The target is an acyltransferase from Escherichia coli.

Target sequence: MFASGVQIRTTDSHSITDMDGNRINPAKNISIGDKCWIGLDALIMKGAFIPDETIVGARATVTGKFSERNIIIAGTPAKIIKTGVKWDRRLL

Starting binder sequence: SNYYNLRLELYQDKKGKKVLEFRSGDKEIPAVRSQISDDKDAEKFQKTVKEKFGINIEILDYGKDYLDLRIWEQ

Backbone model:
């Protein structure tokens, strides 16, 4: 489930080079697993790997790879704030 | 209606082309997969994902080895 305003960016849009002019910021793959809840206005950046059944907090910036499923990640940069969770589309 | 069991992958295929894939965990629902090379590809993919998954996608930018997009609900 994707909320509104989620952006998914595989590149920084422009080049960053070392002092010799070699580009050091290539585009990277992004993976968002099954049954994720991606919060309002979350930013998913190059190299992000979000495992199955992950909750991404509103306005989180995801820049890295997470290996554990059934987690909540949040913040800028996103970090695990809770483990061992599920989400439900119903208001229980 | 949004599918709550959706997978999204942005990867290079074996030929080095950037592939965008939306996939349900329901095995009976085929994945929507595209290589975005021009604005027609982008428009077609946006339309297909909306029809199949009820998800509004805007392709923000694309190139040989990258793809950027925004998702929003109506």
């Amino acid at each position: 489930m994707f909320a509104s305003g989620v952006q998914i960016r595989t590149t920084d849009s422009h080049s960053i080079t070392d002092m010799d002019g070699n580009r050091i910021n290539p585009a990277k793959n992004i993976s968002i697993g099954d049954k994720c809840w991606i919060g309002l206005d979350a930013l998913i950046m190059k190299g992000a790997f979000i495992p199955d059944e992950t909750i991404v907090g509103a306005r989180a910036t995801v820049t890295g790879k997470f290996s554990e499923r059934n987690i909540i990640i949040a913040g800028t940069p996103a970090k695990i704030i809770k483990t061992g969770v599920k989400w439900d589309r119903r208001l229980l | 209606s949004n599918y709550y069991n959706l997978r999204l992958e942005l990867y290079q295929d074996k030929k080095g082309k950037k592939v965008l894939e939306f996939r349900s965990g329901d095995k009976e629902i085929p994945a929507v997969r595209s290589q975005i090379s021009d604005d027609k590809d982008a428009e077609k993919f946006q339309k297909t994902v909306k029809e199949k998954f009820g998800i509004n996608i805007e392709i923000l930018d694309y190139g040989k080895d990258y793809l950027d997009l925004r998702i929003w609900e109506q």

All structures and effects on binding described here come from computational prediction, not from laboratory measurement.

## Mutant 1: position 69

The mutation p.Leu69Trp enlarges a binder strand residue that pairs its backbone with target Ile8 and rests its side chain against the same residue. If this mutation is made, the binder is predicted to bind far worse, so the starting design remains the baseline. The mutant finds no reliable position on the target. The large indole ring probably cannot fit where leucine sits without forcing the paired strands apart.

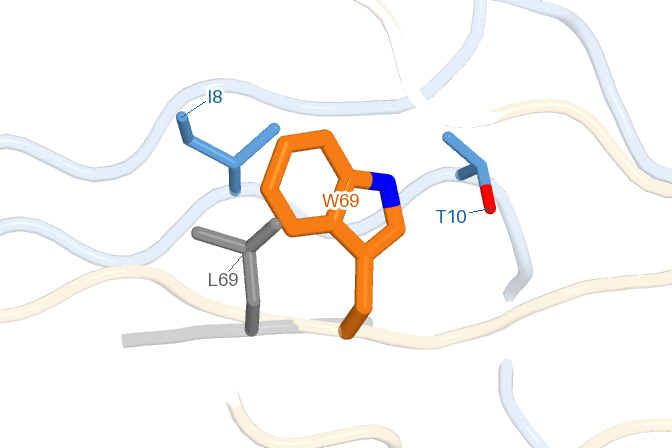
Binder p.Leu69Trp near target Ile8 and Thr10, with the old side chain gray, the new one orange and target residues blue. In every panel, a dashed line is a polar contact in that particular model; a bond that most other predictions lack is treated as absent in the text.

## Mutant 2: positions 68 and 71

In p.Asp68Met/p.Ile71Tyr, the original aspartate forms a salt bridge with target Arg9 and hydrogen bonds to the backbone of target Thr10 and Thr11. The isoleucine lies against target Phe2 and pairs its backbone with target Gly5 and Val6. Think of this pair as a large predicted downgrade to binding. No dependable complex emerges. Methionine cannot reproduce the polar bonds, and tyrosine may crowd a hydrophobic contact; either could be responsible.

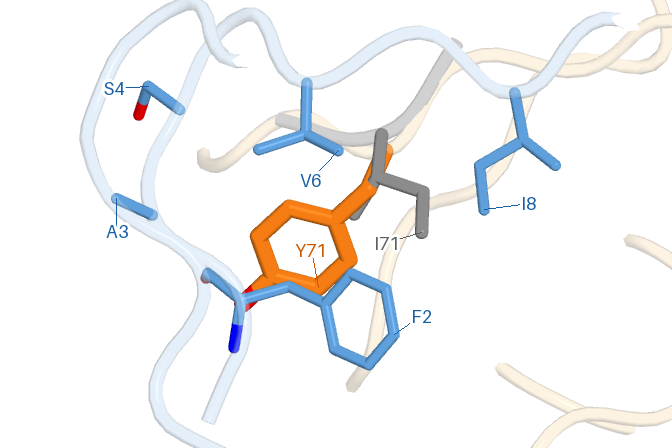
Binder p.Ile71Tyr beside target Phe2, Val6 and Ile8.

## Mutant 3: positions 7 and 23

The mutant p.Arg7Tyr/p.Arg23Ser removes two arginines. Binder Arg7 lies along target Gly33 and Asp34 and forms a salt bridge with target Asp52, while binder Arg23 makes no lasting contact. This mutant is predicted to engage the target less strongly than the baseline does, and its placement is uncertain. Losing a positive charge beside the target's aspartates is the likelier cause, although the second mutation may contribute.

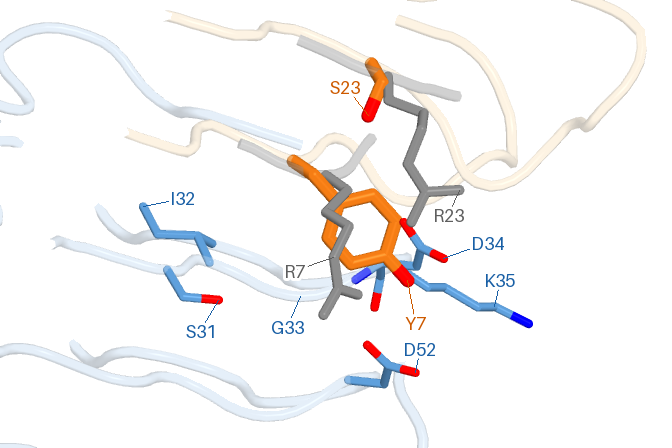
Binder p.Arg7Tyr/p.Arg23Ser, laid onto the earlier pose, with target Gly33, Asp34 and Asp52.

## Mutant 4: positions 5 and 22

The mutations p.Asn5Ile/p.Phe22Asn alter the fringe of the interface, where the binder's asparagine grazes target Asp34 and Lys35 and its phenylalanine grazes target Phe2. For this binder, the pair is expected to hinder binding. The model gives no trustworthy pose, which the loss of such light contacts hardly explains. Possibly the binder's own sheet needs the hydrophobic phenylalanine.

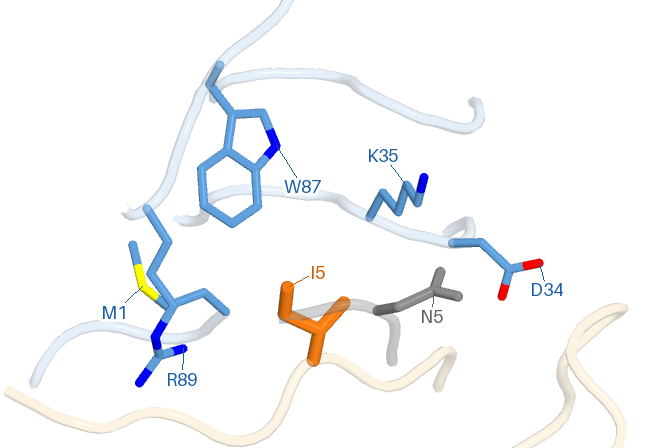
Binder p.Asn5Ile near target Asp34 and Lys35.

## Mutant 5: positions 10 and 25

In p.Leu10Ala/p.Gly25Lys, the binder's leucine touches target Thr10 and Ile30 and shares a backbone hydrogen bond with the latter. The glycine, in a loop, only brushes target Asp34. If both mutations are made, the binder is predicted to bind better, and this mutant becomes the baseline.

Binder Ala10 keeps the backbone bond while giving up the side-chain packing. Binder Lys25 now rests against target Asp34, and binder Tyr4 gains a backbone bond with target Lys35. A smaller side chain may let the strands settle together, and lysine suits an acidic neighbor, but the two effects cannot be separated.

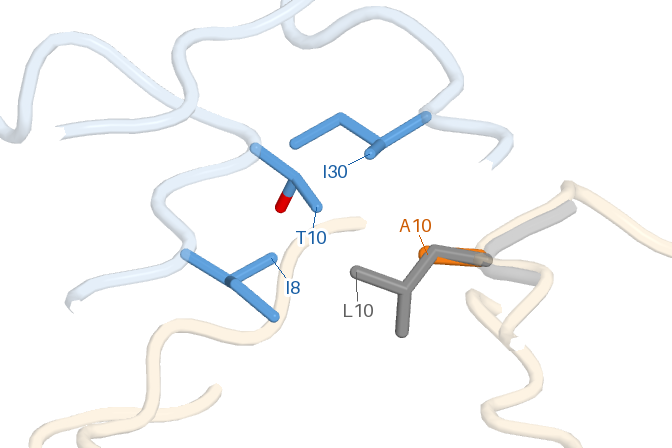
Binder p.Leu10Ala with target Ile8, Thr10 and Ile30.

## Mutant 6: positions 7 and 60

The pair p.Arg7Asn/p.Leu60Met replaces an arginine that now forms salt bridges with target Asp34 and Asp52, and a leucine that leans on target Gln7. Think of it as a major downgrade in predicted binding. Binder Asn7 only skims target Ile32 and Gly33, and binder Met60 makes no consistent contact. Binder Lys25 picks up a salt bridge to target Asp52, but binder Leu8 loses touch with target Phe2. As in mutant 3, the acidic patch seems to need arginine's reach and charge, though neither mutant tests this alone.

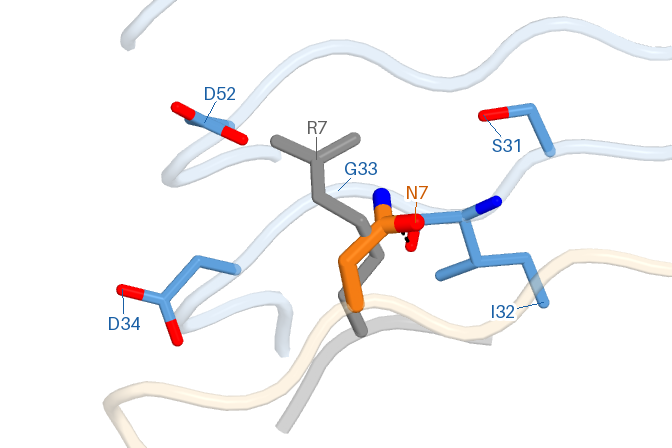
Binder p.Arg7Asn with target Gly33, Asp34 and Asp52.

## Mutant 7: positions 2 and 9

In p.Asn2Asp/p.Glu9Ala, the binder's asparagine has no regular partner, whereas its glutamate lies against target Ser31 and hydrogen bonds to it. This mutant is predicted to engage the target far less strongly than the baseline does. Binder Asp2 also stays out of contact, and binder Ala9 scarcely reaches target Ile30 and Ser31. The lost hydrogen bond is the most visible explanation, since a methyl group cannot partner a serine hydroxyl.

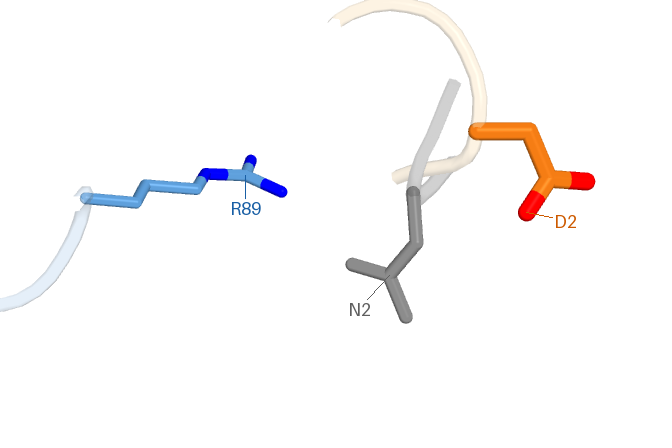
Binder p.Asn2Asp with target Arg89.

## Mutant 8: positions 67 and 68

The mutant p.Leu67Gln/p.Asp68Pro changes adjacent strand residues. Binder Leu67 hydrogen bonds through its backbone to target Thr10, and binder Asp68 engages target Arg9 and the backbone of target Thr10. For this binder, the pair severely hinders predicted binding. No credible docked arrangement remains. Proline lacks an amide hydrogen and fits poorly within a sheet, so it probably distorts the strand as well as removing the polar contacts.

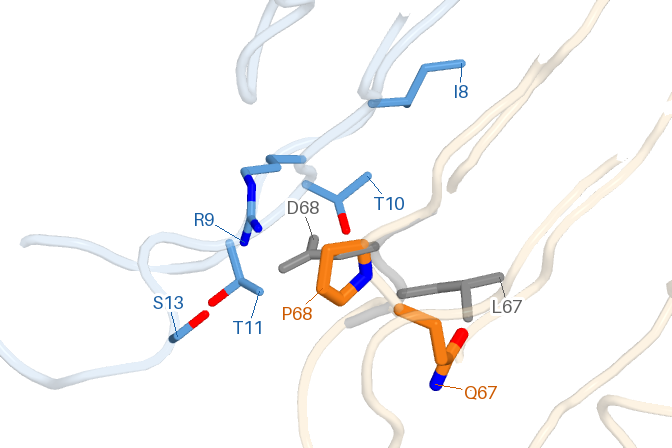
Binder p.Leu67Gln/p.Asp68Pro beside target Arg9, Thr10 and Thr11.

## Mutant 9: positions 2 and 8

The pair p.Asn2Glu/p.Leu8Gly changes the binder's noncontacting asparagine and a leucine that nestles against target Phe2 and Ile8 while pairing its backbone with target Ile32. If these mutations are made, the binder is expected to bind far worse. The model cannot place it with confidence. Glycine removes the hydrophobic side chain and loosens the strand, making it the more plausible cause.

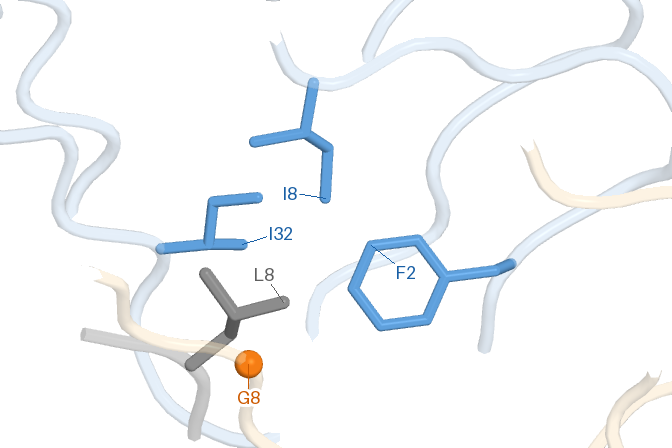
Binder p.Leu8Gly with target Phe2, Ile8 and Ile32.

## Mutant 10: position 60

The single mutation p.Leu60Tyr replaces the binder leucine that rests on target Gln7. Think of it as a predicted upgrade to binding; it is carried into the baseline.

Binder Tyr60 hydrogen bonds to target Gln7 and Arg9. Elsewhere, binder Ile71 gains contact with target Val6, while binder Tyr4 loses its backbone bond to target Lys35. The gain belongs to this mutation alone, probably because tyrosine's hydroxyl offers these polar side chains a partner that neither leucine nor methionine provides.

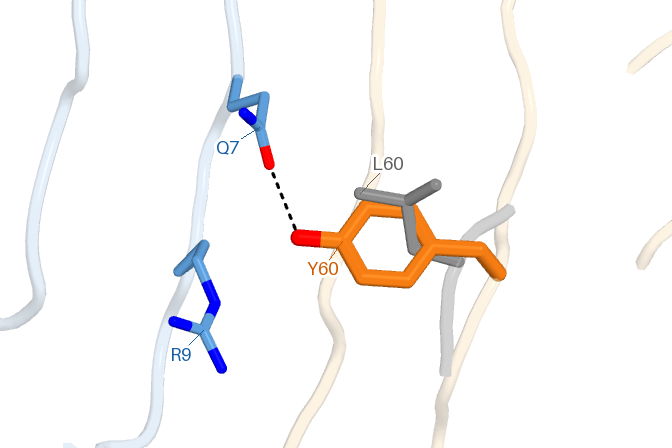
Binder p.Leu60Tyr with target Gln7 and Arg9.

## Mutant 11: positions 3 and 10

In p.Tyr3Ile/p.Ala10Met, the binder's tyrosine touches target Met1 and hydrogen bonds to target Arg89, and its alanine pairs with the backbone of target Ile30. The mutant is predicted to engage the target less strongly than the baseline does. Binder Ile3 falls out of contact. Binder Met10 keeps the backbone bond and reaches target Ile8, Thr10 and Ile30, but binder Leu8 loses its contact with target Ile8. Methionine may simply displace a neighbor's packing, though the missing tyrosine could also explain the decline.

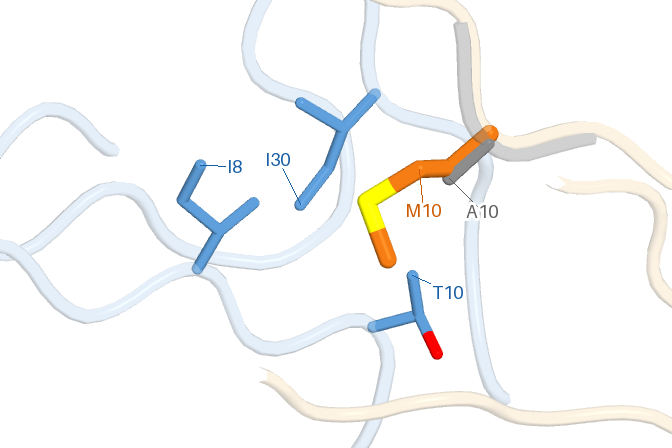
Binder p.Ala10Met with target Ile8, Thr10 and Ile30.

## Mutant 12: position 10

The mutation p.Ala10Gly removes the methyl group from the binder residue paired with target Ile30. For this binder, it is predicted to hinder binding greatly. The backbone bond survives, but other contacts disappear: binder Glu9 with target Ser31, binder Arg7 with target Asp34, and binder Tyr4 with target Trp87. Losses spread along the chain suggest that glycine makes the strand too flexible to hold its neighbors in place.

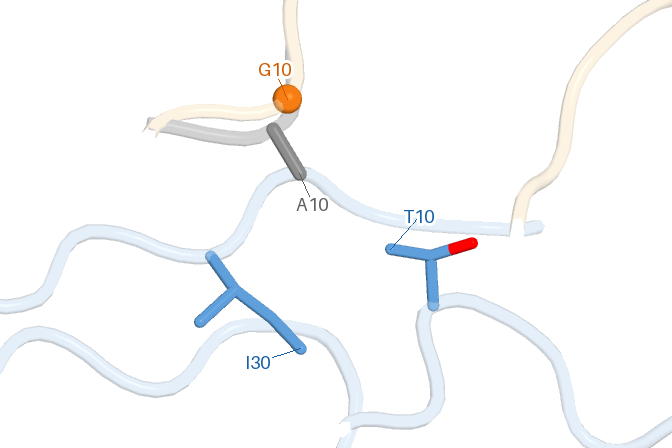
Binder p.Ala10Gly with target Thr10 and Ile30.

## Mutant 13: positions 52 and 68

The pair p.Lys52Leu/p.Asp68Asn changes a binder helix lysine with no stable target contact and the aspartate that bonds to target Arg9 and the backbone of target Thr10. If both mutations are made, the binder is predicted to bind better, and both enter the baseline.

Binder Leu52 remains out of contact. Binder Asn68 gives up the salt bridge but still lies against target Arg9, and it hydrogen bonds to the backbone of both target Thr10 and Thr11. An amide can donate as well as accept hydrogen bonds, which may suit this loop better than a charge does. The leucine could also help by stabilizing the binder.

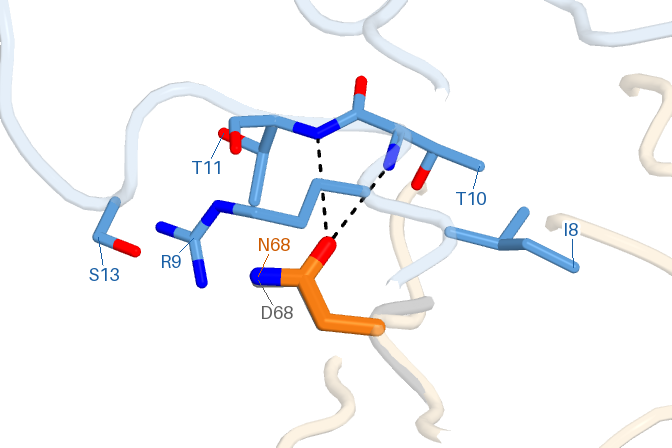
Binder p.Asp68Asn with target Arg9, Thr10 and Thr11.

## Mutant 14: positions 10 and 68

The mutations p.Ala10Ile/p.Asn68Pro replace the binder alanine paired with target Ile30 and the asparagine that holds target Arg9, Thr10 and Thr11. Think of them as a steep downgrade in predicted binding. The complex has no well-defined pose. Proline at this position accompanies the same result in mutant 8, so strand distortion may be explanation enough, and the effect of isoleucine remains unknown.

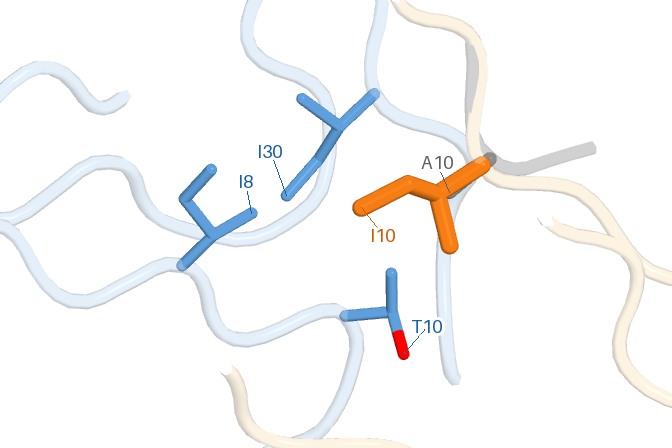
Binder p.Ala10Ile with target Ile8, Thr10 and Ile30.

## Mutant 15: positions 8 and 69

The mutant p.Leu8Asn/p.Leu69Phe changes two binder leucines that both touch target Ile8; the first also contacts target Phe2 and Ile32. It is predicted to engage the target much less strongly than the baseline does.

Both new residues keep their backbone bonds. Binder Phe69 still touches target Ile8, but binder Asn8 retains side-chain packing only with target Phe2. Binder Ile71 loses its backbone bond to target Gly5, and binder Glu9 its bond to target Ser31. A few new contacts, including a salt bridge from binder Lys25 to target Asp34, do not compensate. A polar amide and a bulky ring probably both fit this hydrophobic cluster poorly.

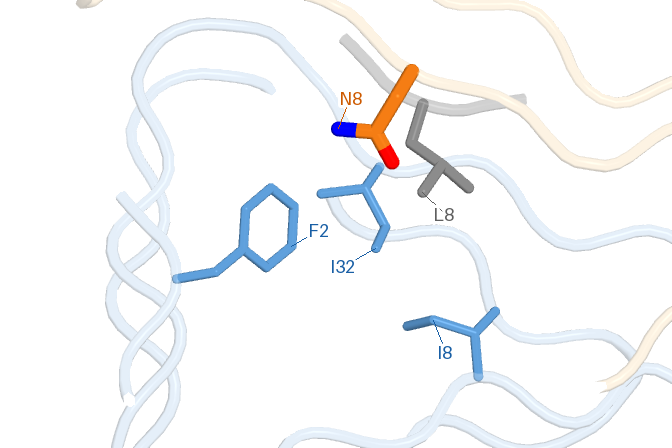
Binder p.Leu8Asn with target Phe2, Ile8 and Ile32.

## Mutant 16: positions 10 and 68

The pair p.Ala10Leu/p.Asn68Asp restores two starting residues, replacing the alanine bonded to target Ile30 and the asparagine bonded to target Thr10 and Thr11. For this binder, the double reversion is expected to hinder binding.

Binder Asp68 regains the salt bridge to target Arg9 but loses the bond to target Thr11. Binder Leu10 again touches target Thr10 and Ile30, while binder Leu8 parts from target Ile8 and binder Lys18 from target Thr10. The echo of mutant 11 suggests that large side chains at binder position 10 crowd their neighbors, although the aspartate may share the blame.

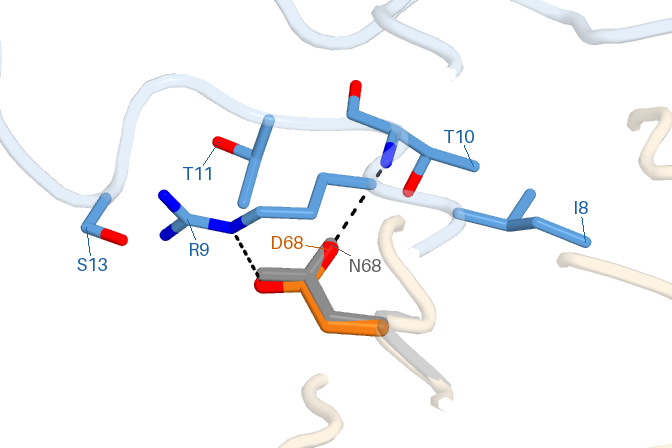
Binder p.Asn68Asp with target Arg9, Thr10 and Thr11.

## Mutant 17: positions 4 and 69

In p.Tyr4Lys/p.Leu69Ile, the binder's tyrosine lies against target Trp87 and Arg89 and again shares a backbone bond with target Lys35. The leucine pairs with and presses against target Ile8. If these mutations are made, the binder is predicted to bind far worse, and the baseline stands.

Binder Lys4 keeps the tyrosine's contacts but brings a positive charge near target Arg89. Binder Ile69 keeps its backbone bond yet loses the packing against target Ile8, perhaps because it branches closer to the backbone. Either change could outweigh the new salt bridge between binder Lys25 and target Asp34.

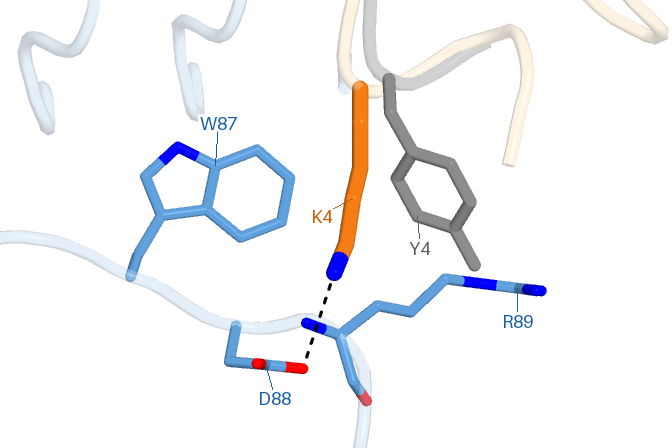
Binder p.Tyr4Lys with target Trp87, Asp88 and Arg89.

## The resulting design

The best design is mutant 13, which carries p.Leu10Ala/p.Gly25Lys/p.Lys52Leu/p.Leu60Tyr/p.Asp68Asn and is predicted to bind far better than the starting binder.

Final binder sequence: SNYYNLRLEAYQDKKGKKVLEFRSKDKEIPAVRSQISDDKDAEKFQKTVKELFGINIEIYDYGKDYLNLRIWEQ

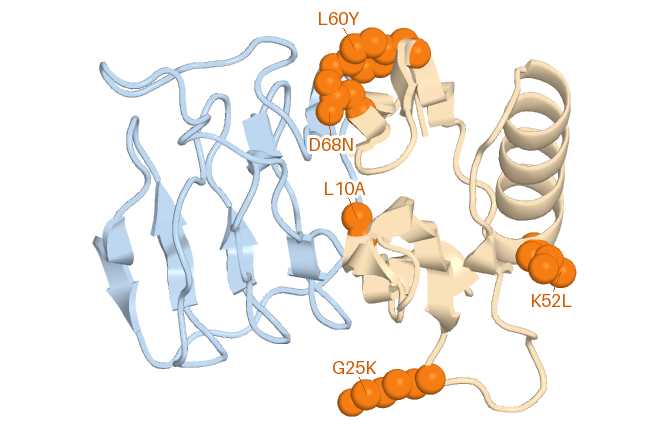
The whole final complex, with the target pale blue, the binder pale orange and the side chains that differ from the start as orange spheres.

## What the target favors

The predictions favor a binder that pairs two strands with the target's backbone: binder positions 8 and 10 with target Ile32 and Ile30, and binder positions 67, 69 and 71 with the target stretch from Gly5 to Thr10. Binder Leu8, Leu69 and Ile71 supply aliphatic side chains that fit around target Phe2, Val6 and Ile8. Alanine does best at binder position 10.

Around this core, the predictions favor matched polar partners: binder Arg7 and perhaps Lys25 by the target's aspartates, binder Glu9 at target Ser31, binder Tyr60 at target Gln7 and Arg9, and binder Asn68 at the backbone of target Thr10 and Thr11. Binder Tyr3 and Tyr4 appear worth keeping near target Met1, Trp87 and Arg89.

They disfavor glycine or proline in the pairing strands, aromatic bulk at binder positions 69 and 71, a polar residue at position 8, and loss of the charge at position 7. Only p.Leu69Trp, p.Leu60Tyr and p.Ala10Gly are tested alone, so the other preferences are inferences from paired mutations.